Scientist: The target is a 3-keto-disaccharide hydrolase domain-containing protein from Ktedonobacter sp.

Its sequence: MNTNFSDFTYQVTMQIARGDFAGITFRGDDANSRYYSYIFAQDGSYILFLYTSGTHPKTLKSGTASQFNTSSGQSNDIGVVARGSSISLYANKQEIATVTDSTFSSGQIGTIVYNTGNAVEAVYSNLKVWTF

The starting minibinder: RRRYRLRFRLRRRGGRYRFRFRLRFGDLLERFDLDVDPERNRLRVFEAILRGSAPVAAEVWFDHSAAGQLDPDELVVVVE

Predicted structure:
Amino acid sequence: MNTNFSDFTYQVTMQIARGDFAGITFRGDDANSRYYSYIFAQDGSYILFLYTSGTHPKTLKSGTASQFNTSSGQSNDIGVVARGSSISLYANKQEIATVTDSTFSSGQIGTIVYNTGNAVEAVYSNLKVWTF
Amino acid sequence: RRRYRLRFRLRRRGGRYRFRFRLRFGDLLERFDLDVDPERNRLRVFEAILRGSAPVAAEVWFDHSAAGQLDPDELVVVVE
């Protein structure tokens, strides 16, 4: 089974039932904490982080996505299209932003939640990945 | 009571799933791997009692995906 992806679309249906941030990870080497993470808060704010060697990621992009449904208990589709150094961020099938970063070219995919002092619960369904 | 809970429902057929969990407690990283055979268990709850304080972040990584075939029906991640 091949879990290494270079150019791909990765999408998921996500509900943040409790807590601050949850999202997805991609082009990752989890053993060395080298990966991108694309996360949302319940208010529609988002962050694209770059982890290279520790617990202090670099923020590649952040903002508030009006495309994200902020109603309590609602699910949202979130997704990433990665092609070469181009990383395009999506919410509910609409592009939010595109970022250029060449730090990682391939790796594994996953999910992530952050505990900021309150319990976190995130529900994921319809996880799909396609390569180019 | 502090718990890390992962609940998933898997497609009935499609090989084995492997989940790699990474829990970060400041500078400490806890690692767990779980292999699941969907022919035996389509609905599974994994629960671990956490050491001391809750982790600041919890990651789940997928070893067992092919393009268009990584599709658990539901994955619930809880950190309490």

All structures and binding effects here are predicted from modelled interfaces, not measured. Are the binder edits E59W and V79N predicted to make it a better binder?

Colleague: No, a far worse one. In the starting design, our reference, E59 on strand 5 hydrogen-bonds to target Y35 and lies against target I112. Binder V79, on strand 6, touches target N115 and pairs backbones with target V120. The variant has no reliable placement; perhaps tryptophan crowds the site, or asparagine suits a strand poorly.

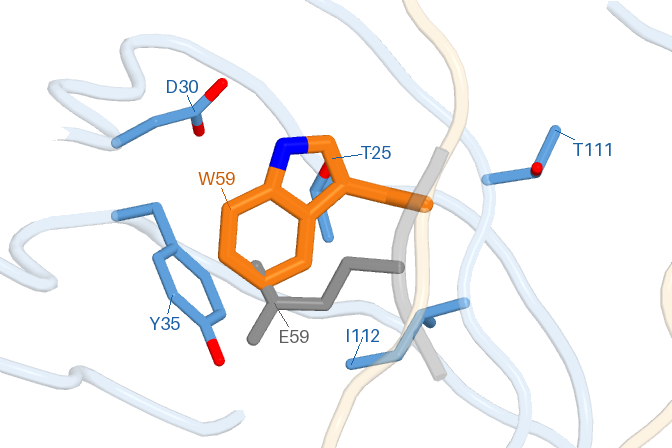
E59W near target Y35 and I112, with the old side chain gray, the new one orange and target residues blue. Throughout, dashed lines are the polar contacts of just the one model drawn; the text counts only contacts that most of the models share.

Scientist: Would a variant with R22Y, W61V, H64L and L75W be expected to bind less well than the reference?

Colleague: Yes, far less well, by prediction, and its position is uncertain. In the reference, R22 forms a salt bridge with target D30, while W61 nestles among target T25, G28, D30, Y35, Q108 and I109. Binder H64 and L75 meet target M1 and Y124, respectively. Losing the charge or the broad ring could hurt, but no edit is isolated.

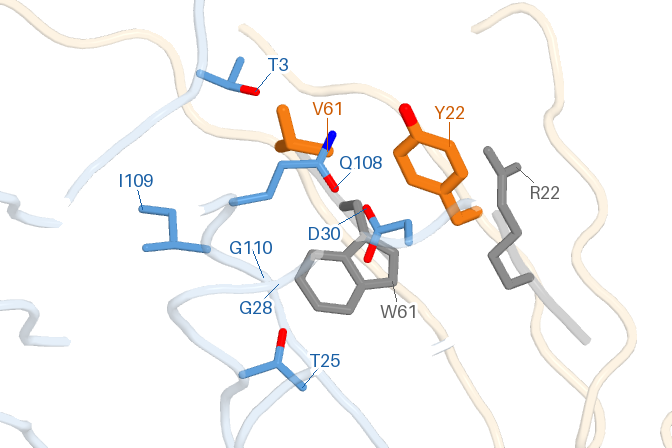
W61V and R22Y near target T25, D30, Q108 and I109.

Scientist: Do W61R and V78T give better predicted affinity than the reference has?

Colleague: No, much poorer, with no dependable arrangement. A flexible, charged chain replaces the flat ring of binder W61, and V78, which rests on target E121, turns polar. I suspect the lost ring, though threonine may contribute.

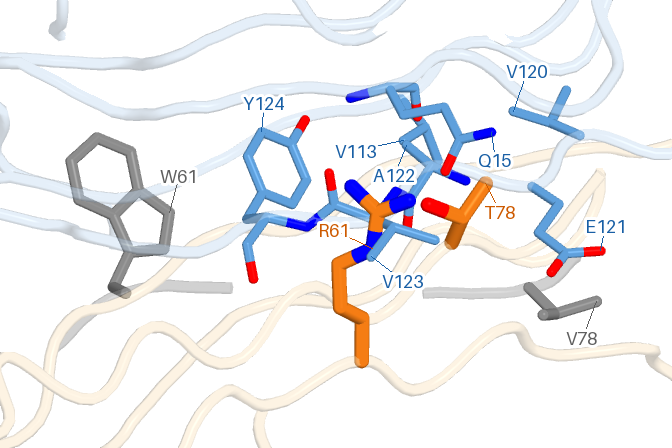
W61R and V78T overlaid on the reference pose, with target E121, A122 and V123.

Scientist: Weaker or stronger, by prediction: the binder with E59Y and A67R?

Colleague: Far weaker, as modelled. Another aromatic displaces the glutamate that bonds to target Y35, while binder A67, in a loop, only grazes target V129 and T131. That points toward position 59, but the new contacts can't be trusted.

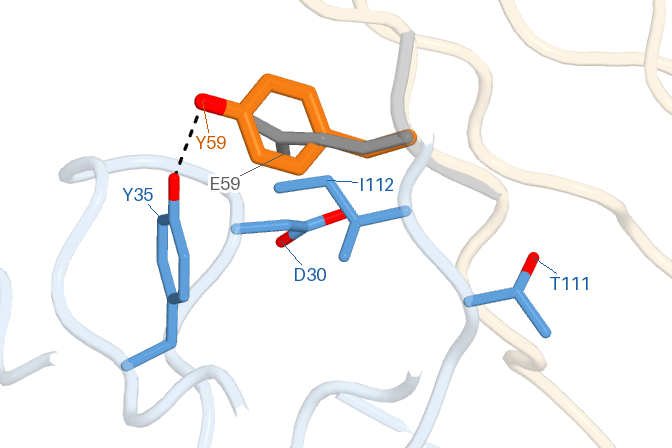
E59Y near target D30, Y35 and I112.

Scientist: Do D63Y and V77F reduce the predicted affinity?

Colleague: Yes, sharply. Binder D63 only skims target M1, T3 and Q108, whereas V77 sits against target V113 and pairs backbones with target A122. Phenylalanine may be too large there, though without a settled pose that is a guess.

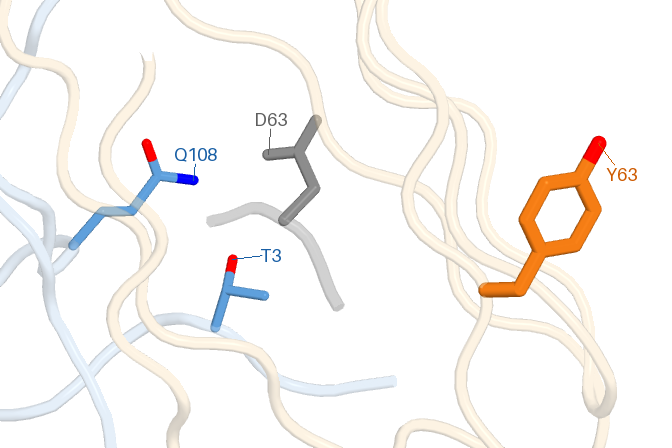
D63Y overlaid on the reference pose, near target T3 and Q108.

Scientist: Judge the V76L variant: does predicted binding drop?

Colleague: Yes, it drops. V76, on binder strand 6, contacts target V123, and with leucine the placement becomes uncertain. Since this edit stands alone, I infer that valine's shorter, beta-branched shape suits this strand better.

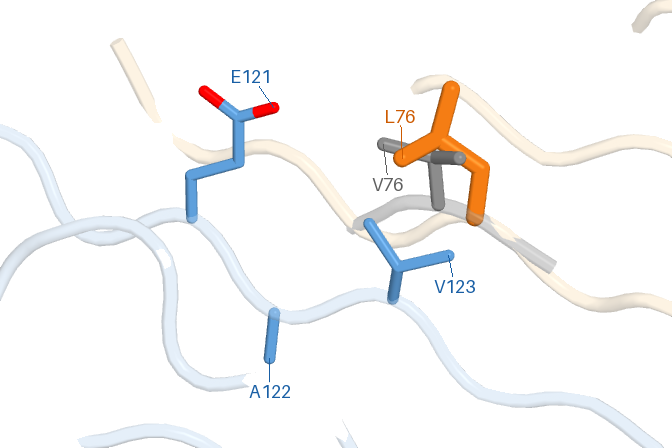
V76L beside target E121, A122 and V123.

Scientist: Are A66L and L75S expected to make a better binder?

Colleague: No, a far worse one, with no clear placement. Binder A66 only brushes target N2 and V129, but L75 lies against target Y124 and pairs with its backbone. Serine would offer that ring little hydrophobic surface, which may explain the loss.

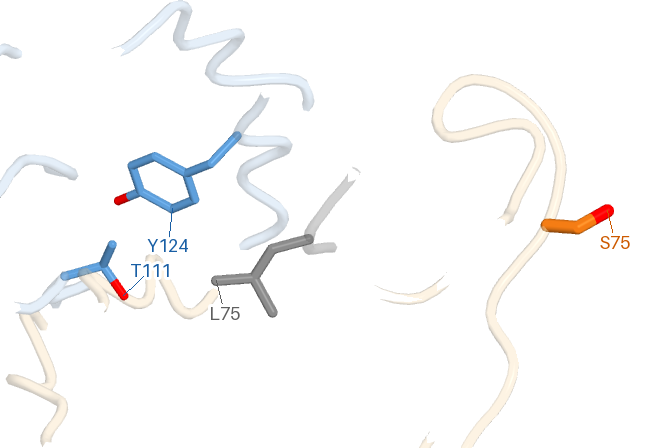
L75S overlaid on the reference pose, near target T111 and Y124.

Scientist: Is the variant with E59F and E80R predicted to bind less well?

Colleague: Yes, less well, and its pose is unreliable. Phenylalanine cannot keep the hydrogen bond to target Y35, and E80R reverses the charge of the binder's last side chain, beside target A119. Either could matter.

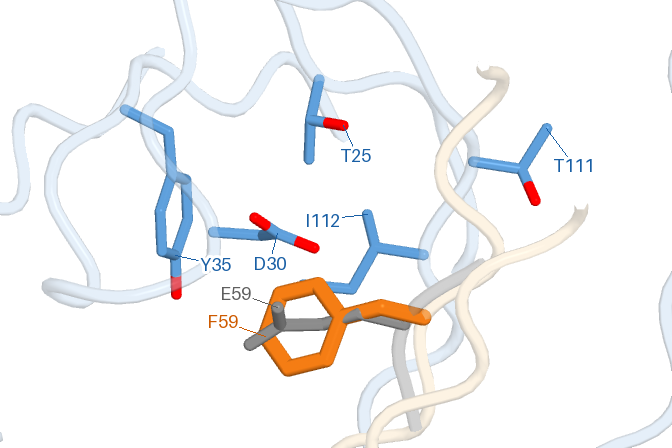
E59F near target Y35 and I112.

Scientist: Does Y17F give better predicted affinity?

Colleague: Yes, better, so this variant becomes the reference. The edit removes a hydroxyl on binder strand 2. Neither ring touches the target consistently, so the contacts don't explain the gain.

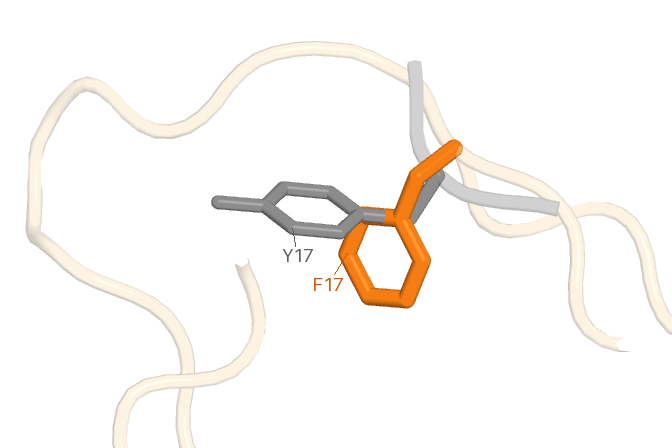
Y17F, with no target residue close enough to draw.

Scientist: Weaker or stronger, as modelled: the binder with A57P, E59Q, H64Q and Q69R?

Colleague: Predicted to be far weaker, with an uncertain pose. Binder A57 rests on target I112 and Y114, and proline could distort its strand. E59Q removes the charge beside target Y35. Binder H64 and Q69 make only glancing loop contacts, so I suspect the strand edits.

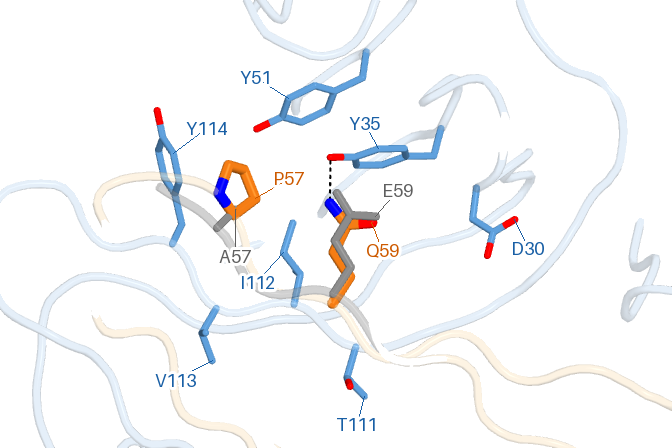
E59Q and A57P near target Y35, I112 and Y114.

Scientist: Do S65A and P72I reduce the computed affinity?

Colleague: No, they raise it, and both are carried forward. Binder position 65 stays peripheral. In the same loop, P72 hardly reaches target L127, whereas I72 presses against it and forms a backbone hydrogen bond. Isoleucine supplies a hydrophobic branch and the backbone NH that proline lacks, a plausible benefit, although S65A may share the credit.

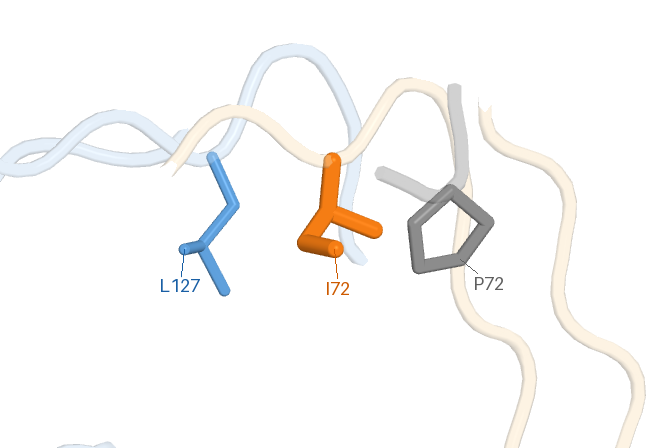
P72I beside target L127.

Scientist: Judge the variant with Y4F and G15R: does predicted binding drop?

Colleague: No, it climbs, making this the new reference. Binder Y4, on strand 1, touches target N115, yet F4 has no lasting contact, nor does either residue at loop position 15. Elsewhere, binder F62 gains contact with target T111, and binder D63 and G68 hydrogen-bond to target Q108 and V129, respectively. Binder R7 also no longer sits near the like-charged target R18. The benefit may be indirect.

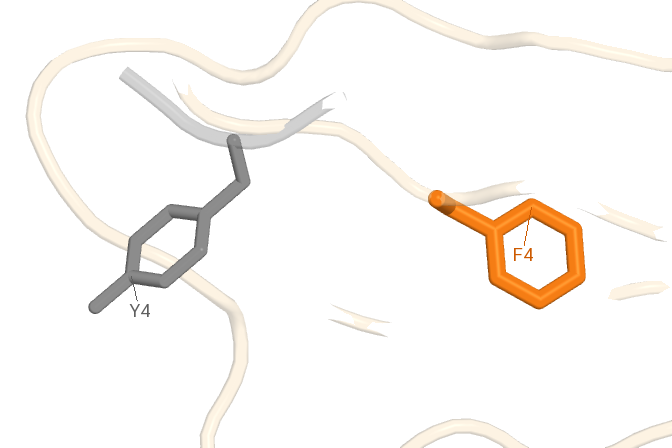
Y4F, with the old binder overlaid on the new pose and no target residue close enough to draw.

Scientist: Are D63Y and L70A predicted to make a better binder?

Colleague: No, a worse one. Binder Y63 trades the hydrogen bond to target Q108 for one to target D30, and touches target N2 and Q108. In the binder loop, A70 keeps its backbone bond but loses leucine's packing against target I109 and L127. Binder I72 also loses its packing there. Uncovering that hydrophobic patch probably outweighs the additions.

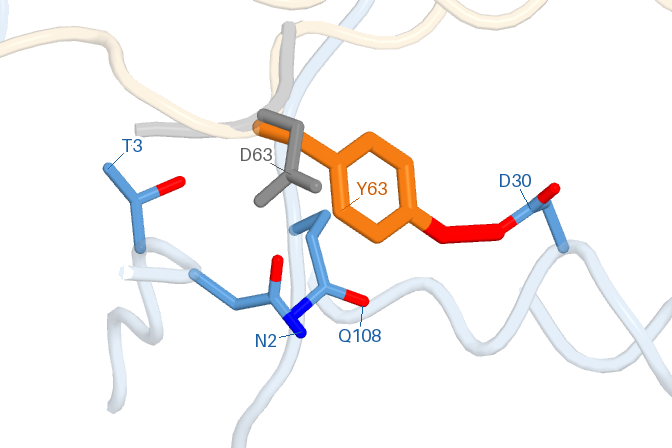
D63Y among target N2, T3, D30 and Q108.

Scientist: Would the variant with R51S and V60A be expected to bind less well?

Colleague: Yes, less well. Binder loop position 51 has no stable contact either way, and A60 retains valine's backbone bond to target T111. Elsewhere, bonds to target T3 appear, while contacts with target Q108, I109 and Y124 are lost. Alanine may support strand 5 less firmly, but the edits aren't separated.

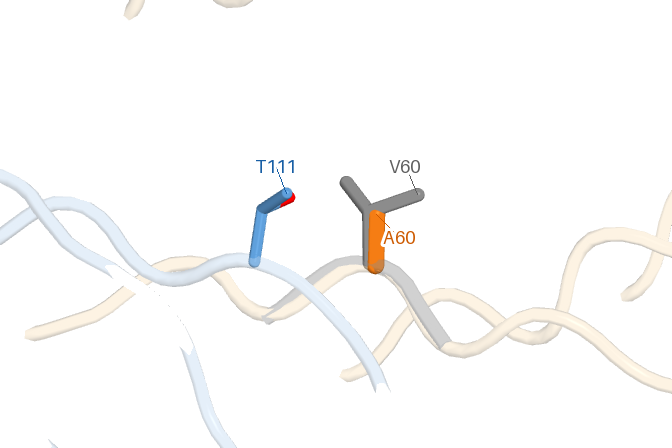
V60A beside target T111.

Scientist: Do D63E and V78L give better predicted affinity?

Colleague: No, about equal, so the reference stays. Binder E63 touches target N2 instead of bonding to target Q108, and L78 rests on target E121 just as valine does. Both edits preserve the side chain's chemistry, which may be why the pair is tolerated.

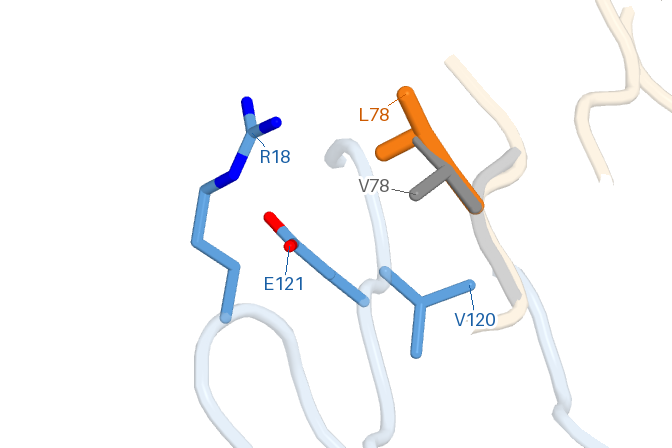
V78L near target R18, V120 and E121.

Scientist: Weaker or stronger, by prediction: the binder with R20Q, A57I, D63Q and H64Y?

Colleague: Stronger, as modelled, and all four are kept. Binder Q20 replaces a salt bridge to target D30 with a hydrogen bond. Binder I57 reaches target I112 as well as Y114, with a branched side chain suited to a strand. Binder Q63 gives up the bond to target Q108 for bonds to target T3, and Y64 lies against target M1 and N2, where histidine made little contact. Broader coverage probably helps, though no single edit can claim the gain.

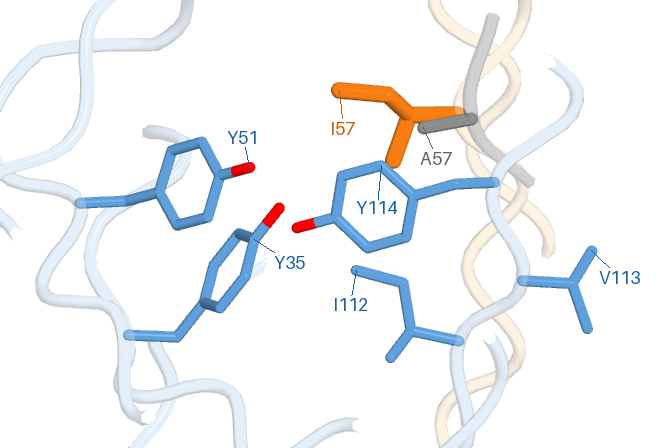
A57I near target I112 and Y114.

Scientist: Which design is best overall?

Colleague: That last variant, predicted to bind far better than the start. It carries Y4F, G15R, Y17F, R20Q, A57I, D63Q, H64Y, S65A and P72I, and its modelled interface is confident.

Its sequence: RRRFRLRFRLRRRGRRFRFQFRLRFGDLLERFDLDVDPERNRLRVFEAILRGSAPVIAEVWFQYAAAGQLDIDELVVVVE

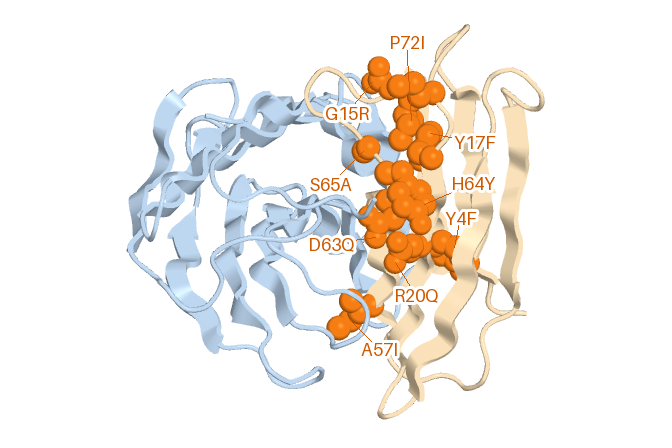
The final complex, with the target pale blue, the binder pale orange and side chains that differ from the start as orange spheres.

Scientist: What does this target want from a binder?

Colleague: The predictions favor two binder strands paired with the target's backbone: strand 5 along target I109 to N115, and strand 6 along target V120 to Y124. On strand 5, they favor a branched hydrophobic residue at 57, glutamate at 59 for target Y35, and broad aromatics at 61 and 62. On strand 6, they favor leucine at 75 and valines at 76, 77 and 79.

Around that core, binder L70 and I72 cover target L127, binder R22 supplies a positive charge for target D30, and binder Q63 and Y64 bring an amide and a ring to the start of the target chain.

The predictions disfavor leucine at binder position 76. They also argue against aromatics at 59, replacing W61, proline at 57 and shrinking V60, L70 or L75, though those warnings come from combined edits and are less certain.